Engineer: The site mixes small polar side chains, charged groups and exposed hydrocarbon on a mostly helical surface, so a binder must cover the greasy parts without stranding the polar ones. The target is the alpha subunit of protein farnesyltransferase/geranylgeranyltransferase type-1, and the binder is a nanobody.

Target sequence: MDDSDGEEVAGQAHRRAEWSDVTPLPQNDGPSPVVPIAYKDDFTETMDLFRAVFHAQERSPRALSLTSHAISLNPGNYTVWQFRRVILEALNVDLLGELDFTQSVSNGNSKNYQLWHHRRWVAEKLGASSTSKELEFTKKILSLDAKHYHAWSHRQWVLQSLGGWEDELNYCDDLL

Starting nanobody: EVQLVESGGGLVQAGGSLRLSCVASGITISGSSLAWYRQPPGNERDWVATIEGSYTMYADSVKGRFTVSRDNAKNTLYLQMNSLEPEDTATYYCWDAWHYIWGQGTLVTVSS

Predicted structure:
């Protein structure tokens, strides 16, 4: 047995111990490509598990953590975001934590449409109690890029749907 | 080398309290999703609590009695267990969901 086989086997054993009841579902991309010497990659393993969990419609705490990991690796996958919402509803968790999660994802990804769609969904469920957090969040992004389309669109939607116009008049005056 | 090491388990009377610790090395816990699981004698490993960022979740059986927290400066995950019952007897494991790593476990025994 060589050293490289031992290390990879140990890593797979740890993942399979947590996920021993799940058969990872590889992406079917057609004919096999030329096989390079490739490093085991966290994204491929995470997405293989996600496909299996999604196919099984598993709505568990571990599935929620898997979606957050998949999003951290690629925030552009709409299916992962959509299933995360299904899991959040099924677990009936406190969505205030989701504001923190989406703010964390926004670092480096603030122009990602899926992020803003998901955050709007969260704010809708939280209702008017989320208004001040949403105005502060958008204000922070706009301070870095005053012409940020998604941040302005979200801010307008918050004011129209959740309220907060009194403080917004002051904010707009400061900008002008 | 990435390790999770649990401590703080032991024997406690029903109604008592214990605080479990899980010290991480080789990774920074602030960038991951961490959880506690427990395995009662002769049973499957059950989820107890999760912390990711400021976001916490609890199994129904422990809500209101257990609190998960972390100290990023000490790279340590905690589980405060109050109002312990004999059904809480188990080996408790720390889990890093993003690195796919288990700790070795710490035994908690709750006597009636």
């Amino acid at each position: 047995m060589d050293d490289s086989d031992g290390e990879e086997v140990a890593g797979q054993a740890h993942r399979r111990a947590e996920w021993s009841d799940v058969t990872p579902l590889p992406q079917n991309d057609g004919p096999s490509p030329v096989v390079p010497i490739a490093y085991k990659d966290d994204f491929t393993e995470t997405m293989d598990l996600f496909r299996a969990v999604f196919h099984a419609q598993e709505r568990s705490p571990r599935a929620l953590s898997l979606t957050s990991h998949a999003i951290s690796l690629n925030p552009g996958n709409y299916t992962v975001w959509q299933f995360r919402r299904v899991i959040l509803e099924a677990l009936n968790v406190d969505l205030l934590g989701e504001l923190d999660f989406t703010q964390s994802v926004s670092n480096g990804n603030s122009k990602n449409y899926q992020l803003w769609h998901h955050r709007r969904w969260v704010a809708e469920k939280l209702g008017a109690s989320s208004t001040s957090k949403e105005l502060e969040f958008t204000k922070k992004i706009l301070s870095l890029d005053a012409k940020h389309y998604h941040a302005w669109s979200h801010r307008q939607w918050v004011l129209q749907s959740l309220g907060g116009w009194e403080d917004e008049l002051n904010y707009c005056d400061d900008l002008l | 080398e990435v390790q999770l090491v649990e401590s703080g388990g032991g024997l406690v009377q029903a109604g008592g309290s214990l605080r479990l610790s899980c010290v991480a090395s080789g990774i920074t816990i602030s960038g991951s999703s961490l959880a506690w699981y427990r395995q009662p004698p002769g049973n499957e490993r059950d989820w107890v609590a999760t912390i990711e960022g400021s976001y916490t979740m609890y199994a129904d059986s422990v809500k209101g009695r257990f609190t998960v927290s972390r100290d990023n400066a000490k790279n340590t995950l905690y589980l405060q267990m109050n109002s312990l019952e004999p059904e809480d007897t188990a080996t408790y494991y720390c889990w890093d969901a993003w690195h796919y790593i288990w700790g070795q476990g710490t035994l908690v025994t709750v006597s009636s």

Analyst: Every structure and binding outcome here comes from a prediction model, with nothing measured. Numbering runs sequentially along each chain and follows no antibody scheme.

Engineer: What does Y100L do? In CDR3, Tyr100 lies against the target's Arg15, Leu49 and His69 and hydrogen-bonds to Thr46.

Analyst: Predicted affinity is far lower, so the starting design remains the parent, the best design so far. No reliable bound arrangement emerges. Leucine may lack the flat shape or polarity this spot favors.

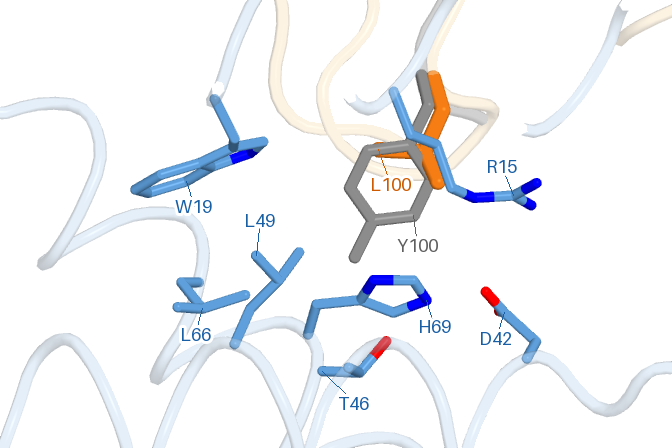
Y100L overlaid on the parent's pose, with the old side chain gray, the new one orange, and target residues including Arg15, Thr46 and His69 blue. Dashes in these pictures mark polar contacts in a single prediction; the description keeps to bonds found in a majority of the models.

Engineer: And W95L? Trp95, also in CDR3, rests against the target's Glu18.

Analyst: That swap is predicted to boost binding, and the variant becomes the parent. Leu95 still meets Glu18, while the binder's Trp98 gains a hydrogen bond to target Ser65. A smaller residue may let the loop settle better.

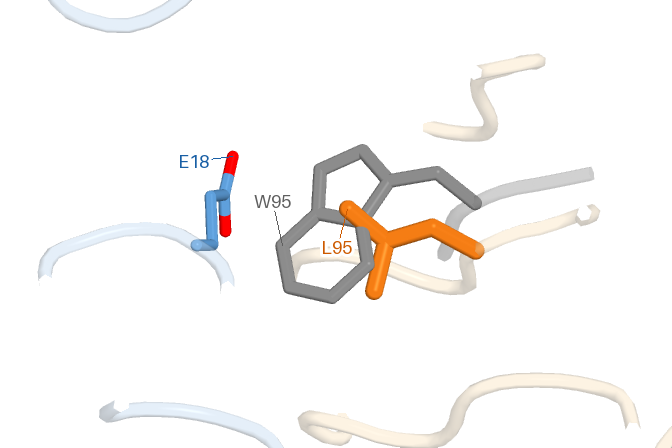
W95L beside target Glu18.

Engineer: Nearby Ala97 only grazes the target's Glu18 and Ser65. How does A97P fare?

Analyst: It is predicted to diminish binding sharply and is dropped. The nanobody cannot be placed with confidence. Proline restricts the backbone and removes an amide hydrogen, which could distort CDR3.

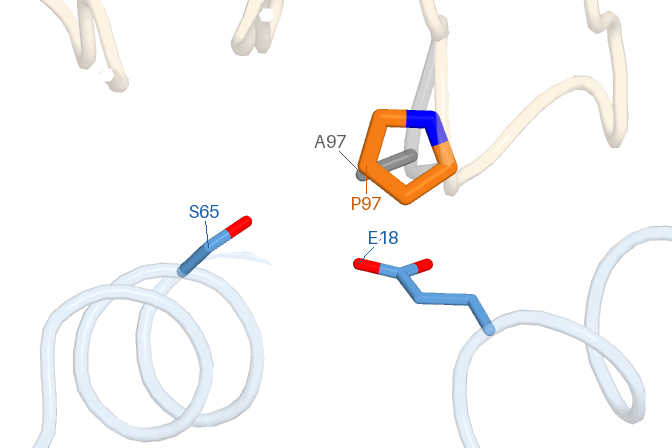
A97P near target Glu18 and Ser65.

Engineer: What about Y100L with Leu95 present? Here Tyr100 contacts target Arg15 and His69, and hydrogen-bonds to Thr46 and, through its own backbone, His14.

Analyst: Predicted affinity is lower, so tyrosine stays. Leu100 merely brushes the target's His14 and Glu45, suggesting that a branched hydrocarbon suits this charged corner poorly.

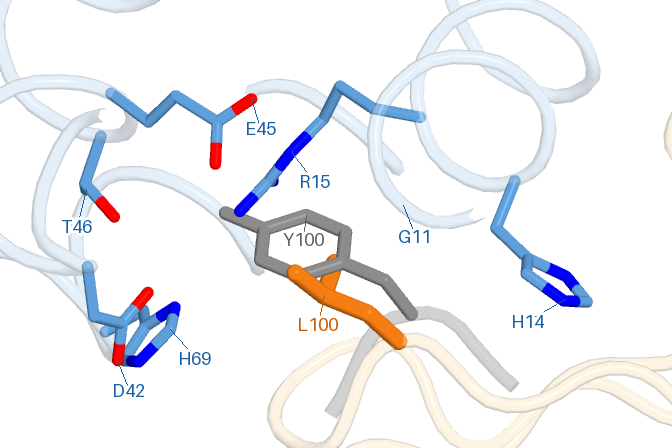
Y100L among target His14, Arg15, Glu45 and Thr46.

Engineer: In CDR2, Tyr55 sits against target Val93 and Gly97 and hydrogen-bonds to both the backbone and side chain of Glu98. What happens with Y55F?

Analyst: The swap is predicted to diminish binding, and the parent stands. Phe55 keeps Val93 and Gly97 and adds Leu64, but the Glu98 bonds disappear. Elsewhere, binder Met57, Trp98 and Tyr100 gain interactions with target Val93, Ser68 and Trp19 respectively, while binder Glu52 and Trp98 lose hydrogen bonds to Ser65. The hydroxyl probably anchors the ring in a way that extra packing cannot replace.

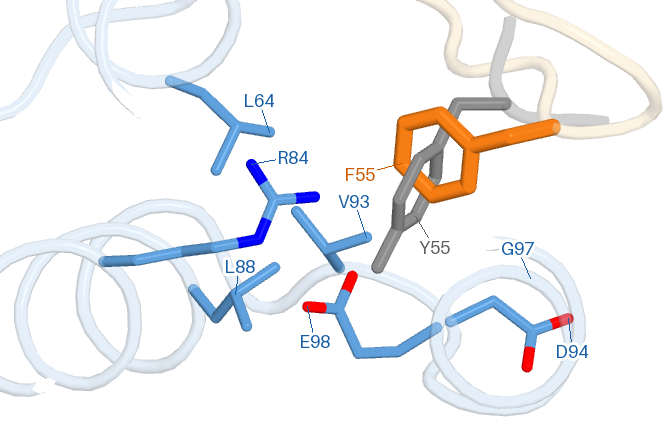
Y55F with target Leu64, Val93, Gly97 and Glu98.

Engineer: And W98Y? CDR3's Trp98 covers target Ser68, His69 and Ser72, and hydrogen-bonds to Ser65's backbone and side chain.

Analyst: This variant has lower predicted affinity and is set aside. Tyr98 retains Ser68 and His69 but loses Ser72 and the Ser65 bonds. The broader indole seems to span this helix better.

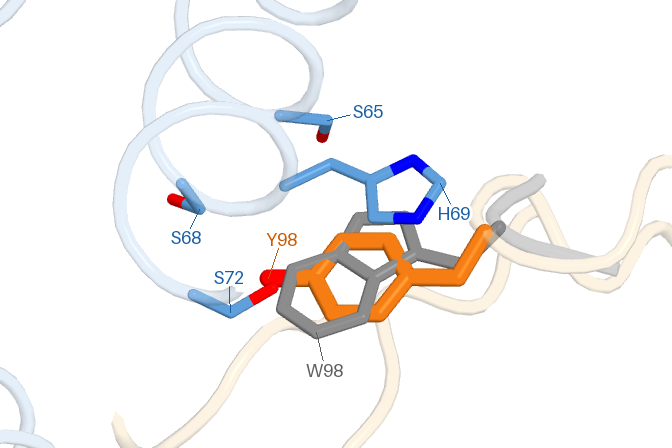
W98Y against target Ser65, Ser68, His69 and Ser72.

Engineer: Ser33 in CDR1 also hydrogen-bonds to target Ser65. What does S33T give?

Analyst: Much lower predicted affinity, so serine is retained. Thr33 touches Ser65 without bonding to it, and binder Glu52 and Trp98 lose their Ser65 bonds too, although Glu52 gains a salt bridge to target Arg84. The added methyl probably crowds a tight polar network.

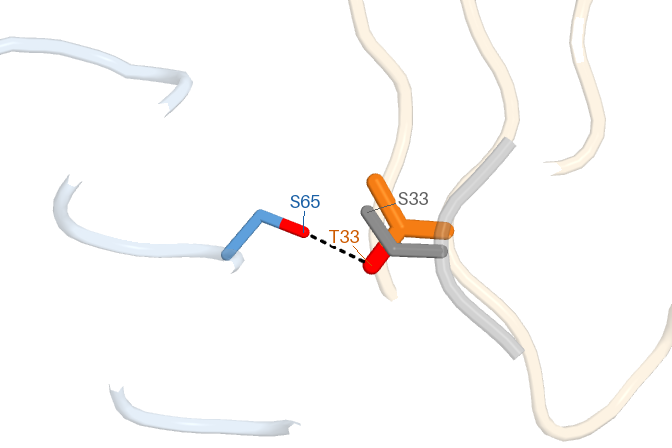
S33T beside target Ser65.

Engineer: What if S33M replaces that hydrogen-bonding serine with a flexible, nonpolar chain?

Analyst: Predicted affinity is far lower than the parent's, and the swap is discarded. The model finds no dependable pose. Methionine may be too long, and it has no hydroxyl to offer Ser65.

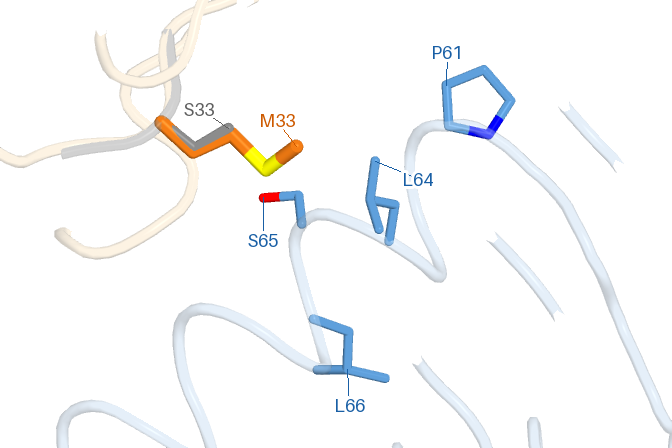
S33M overlaid on the parent's pose near target Pro61, Leu64 and Ser65.

Engineer: How about Y55G, at the tyrosine that meets target Val93, Gly97 and Glu98?

Analyst: It is predicted to diminish binding greatly, so Tyr55 remains. The placement becomes uncertain, plausibly because glycine removes both ring and hydroxyl while loosening the loop.

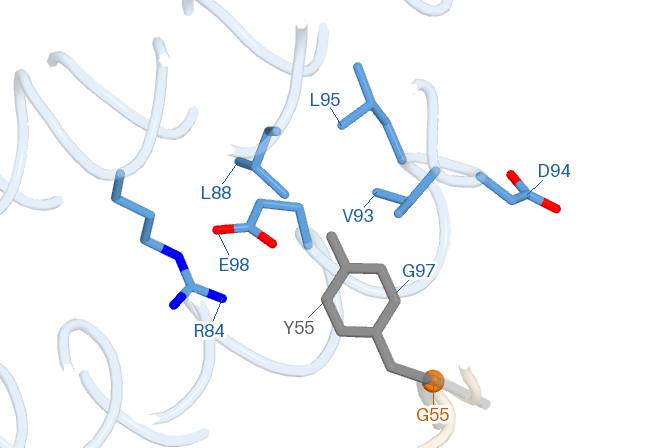
Y55G overlaid on the parent's pose near target Val93, Gly97 and Glu98.

Engineer: S33Q puts an amide where serine bonds to target Ser65. What follows?

Analyst: Much lower predicted affinity, leaving the parent unchanged. No convincing complex forms in the model. Polarity alone seems insufficient here, and small size probably matters too.

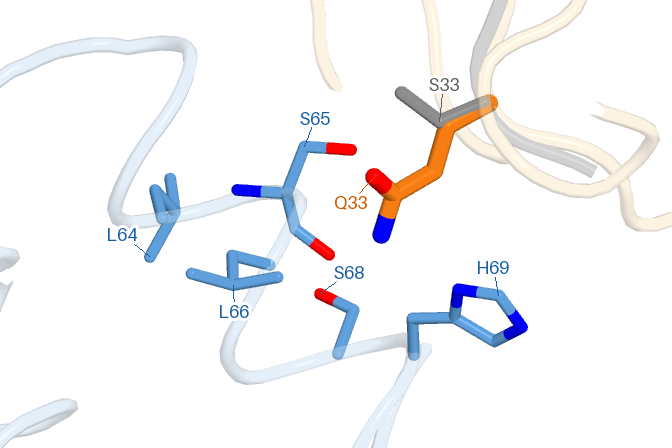
S33Q overlaid on the parent's pose near target Ser65, Ser68 and His69.

Engineer: And W98Q, where the indole bonds to target Ser65 and lies along Ser68, His69 and Ser72?

Analyst: That is predicted to diminish binding severely and is not kept. Its contacts cannot be assigned reliably. Glutamine can donate a hydrogen bond, but likely cannot replace the broad ring surface.

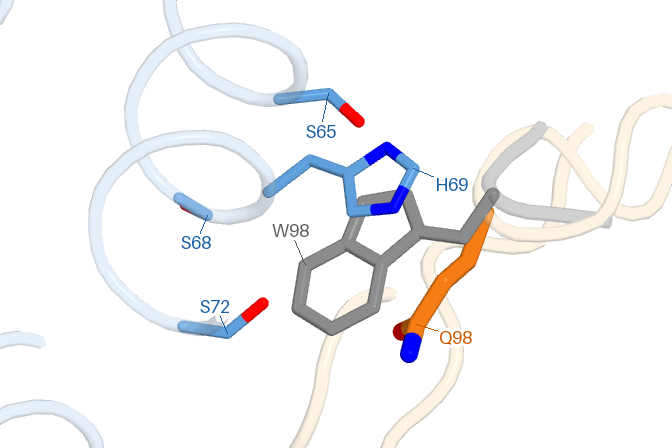
W98Q overlaid on the parent's pose by target Ser65, Ser68, His69 and Ser72.

Engineer: What about Y100H? Tyr100 still contacts target Arg15 and His69 and bonds to His14 and Thr46.

Analyst: Predicted affinity is higher, making W95L/Y100H the parent. His100 keeps only the packing against Arg15, so the contacts do not explain the gain. A compact polar ring may simply suit these charged surroundings.

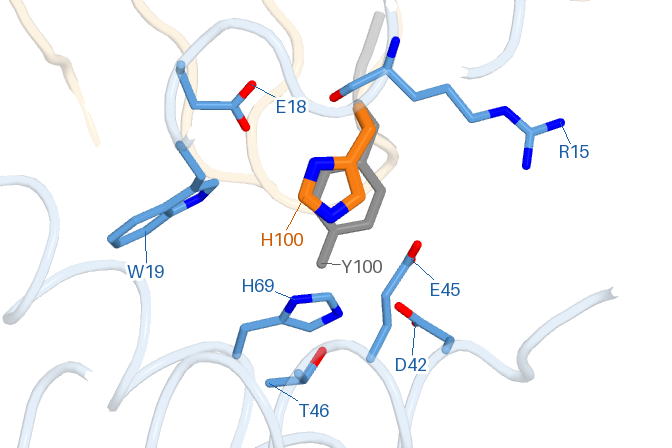
Y100H among target Arg15, Glu45, Thr46 and His69.

Engineer: In this parent, Tyr55 rests on target Val93, Gly97 and Glu98 and keeps its Glu98 hydrogen bonds. How does Y55W do?

Analyst: Its predicted affinity is far lower, so tyrosine stays. The nanobody shifts, and Trp55 only skims target Arg84 and Gly97. The indole is probably too bulky and cannot reproduce the hydroxyl's bonds.

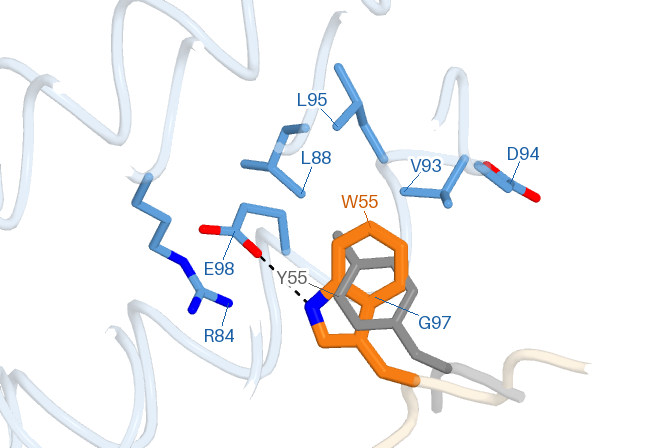
Y55W with target Arg84, Val93, Gly97 and Glu98.

Engineer: And W98N? Trp98 now lies on target Ser68, His69 and Ser72 without the Ser65 bonds.

Analyst: The swap is predicted to diminish binding steeply and is rejected. There is no trustworthy pose to inspect. Asparagine is presumably too small to cover this stretch of helix.

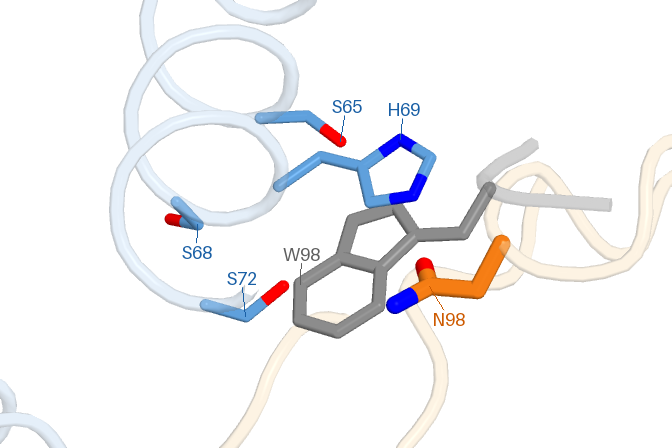
W98N overlaid on the parent's pose by target Ser68, His69 and Ser72.

Engineer: Met57 in CDR2 touches target Pro61 and Leu64. What does M57V do?

Analyst: Predicted affinity is much lower, and the parent holds. Val57 makes only glancing contact with target Val93, and the binder's framework Trp102 loses target Ala17. Valine seems too short to reach across this hydrophobic patch.

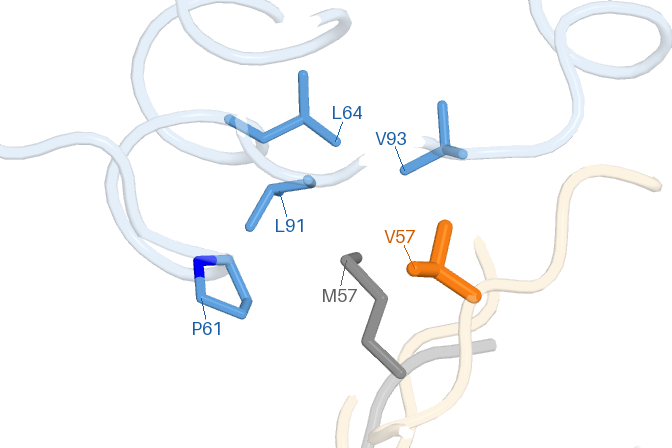
M57V near target Pro61, Leu64, Leu91 and Val93.

Engineer: And M57F, at that same contact with Pro61 and Leu64?

Analyst: It is predicted to boost binding and is carried forward. Phe57 keeps both contacts and adds target Leu91 and Val93. Binder Tyr55 gains target Leu64 and Leu88, though binder Ser54 loses its hydrogen bond to Asp100. The ring likely fills the nonpolar patch more completely.

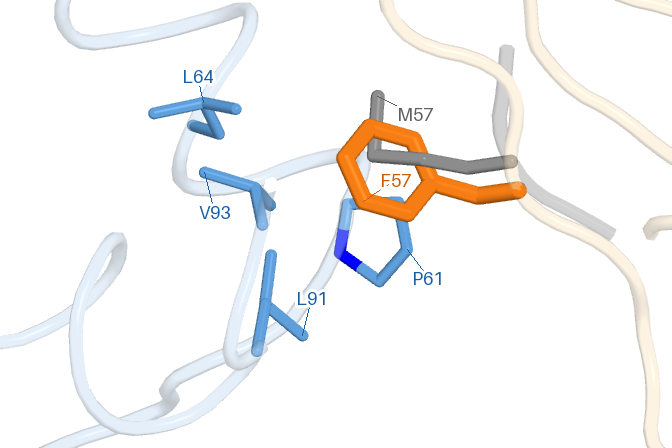
M57F near target Pro61, Leu64, Leu91 and Val93.

Engineer: Which design is best overall?

Analyst: M57F/W95L/Y100H, with far higher predicted affinity than the start and a confidently modelled interface.

Its sequence: EVQLVESGGGLVQAGGSLRLSCVASGITISGSSLAWYRQPPGNERDWVATIEGSYTFYADSVKGRFTVSRDNAKNTLYLQMNSLEPEDTATYYCLDAWHHIWGQGTLVTVSS

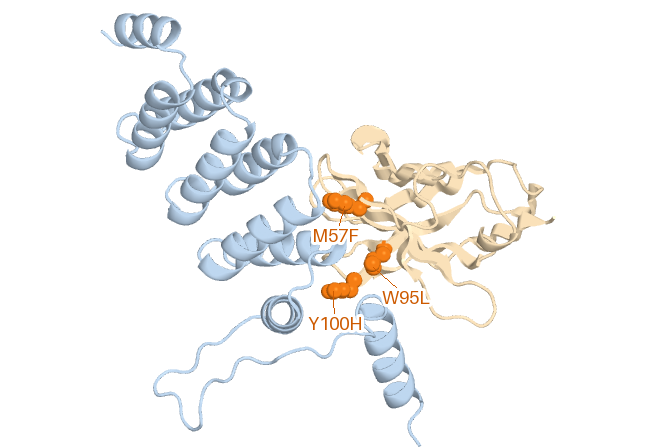
The whole complex, with the target pale blue, the binder pale orange and the M57F/W95L/Y100H side chains as orange spheres.

Engineer: So what does this target want from a binder?

Analyst: The predictions favor aromatic anchors around a small polar contact. On the binder, Phe57 covers the target's Pro61, Leu64, Leu91 and Val93, while Tyr55 joins that patch and bonds to Glu98. Trp98 spans Ser68, His69 and Ser72, and Ser33 offers a small hydroxyl to Ser65. Toward the target's Arg15 and Glu18, the predictions prefer histidine at 100 and leucine over tryptophan at 95.

They disfavor enlarging Ser33, shrinking Trp98, and removing Tyr55's hydroxyl or enlarging its ring, as well as valine at 57, proline at 97 and leucine at 100.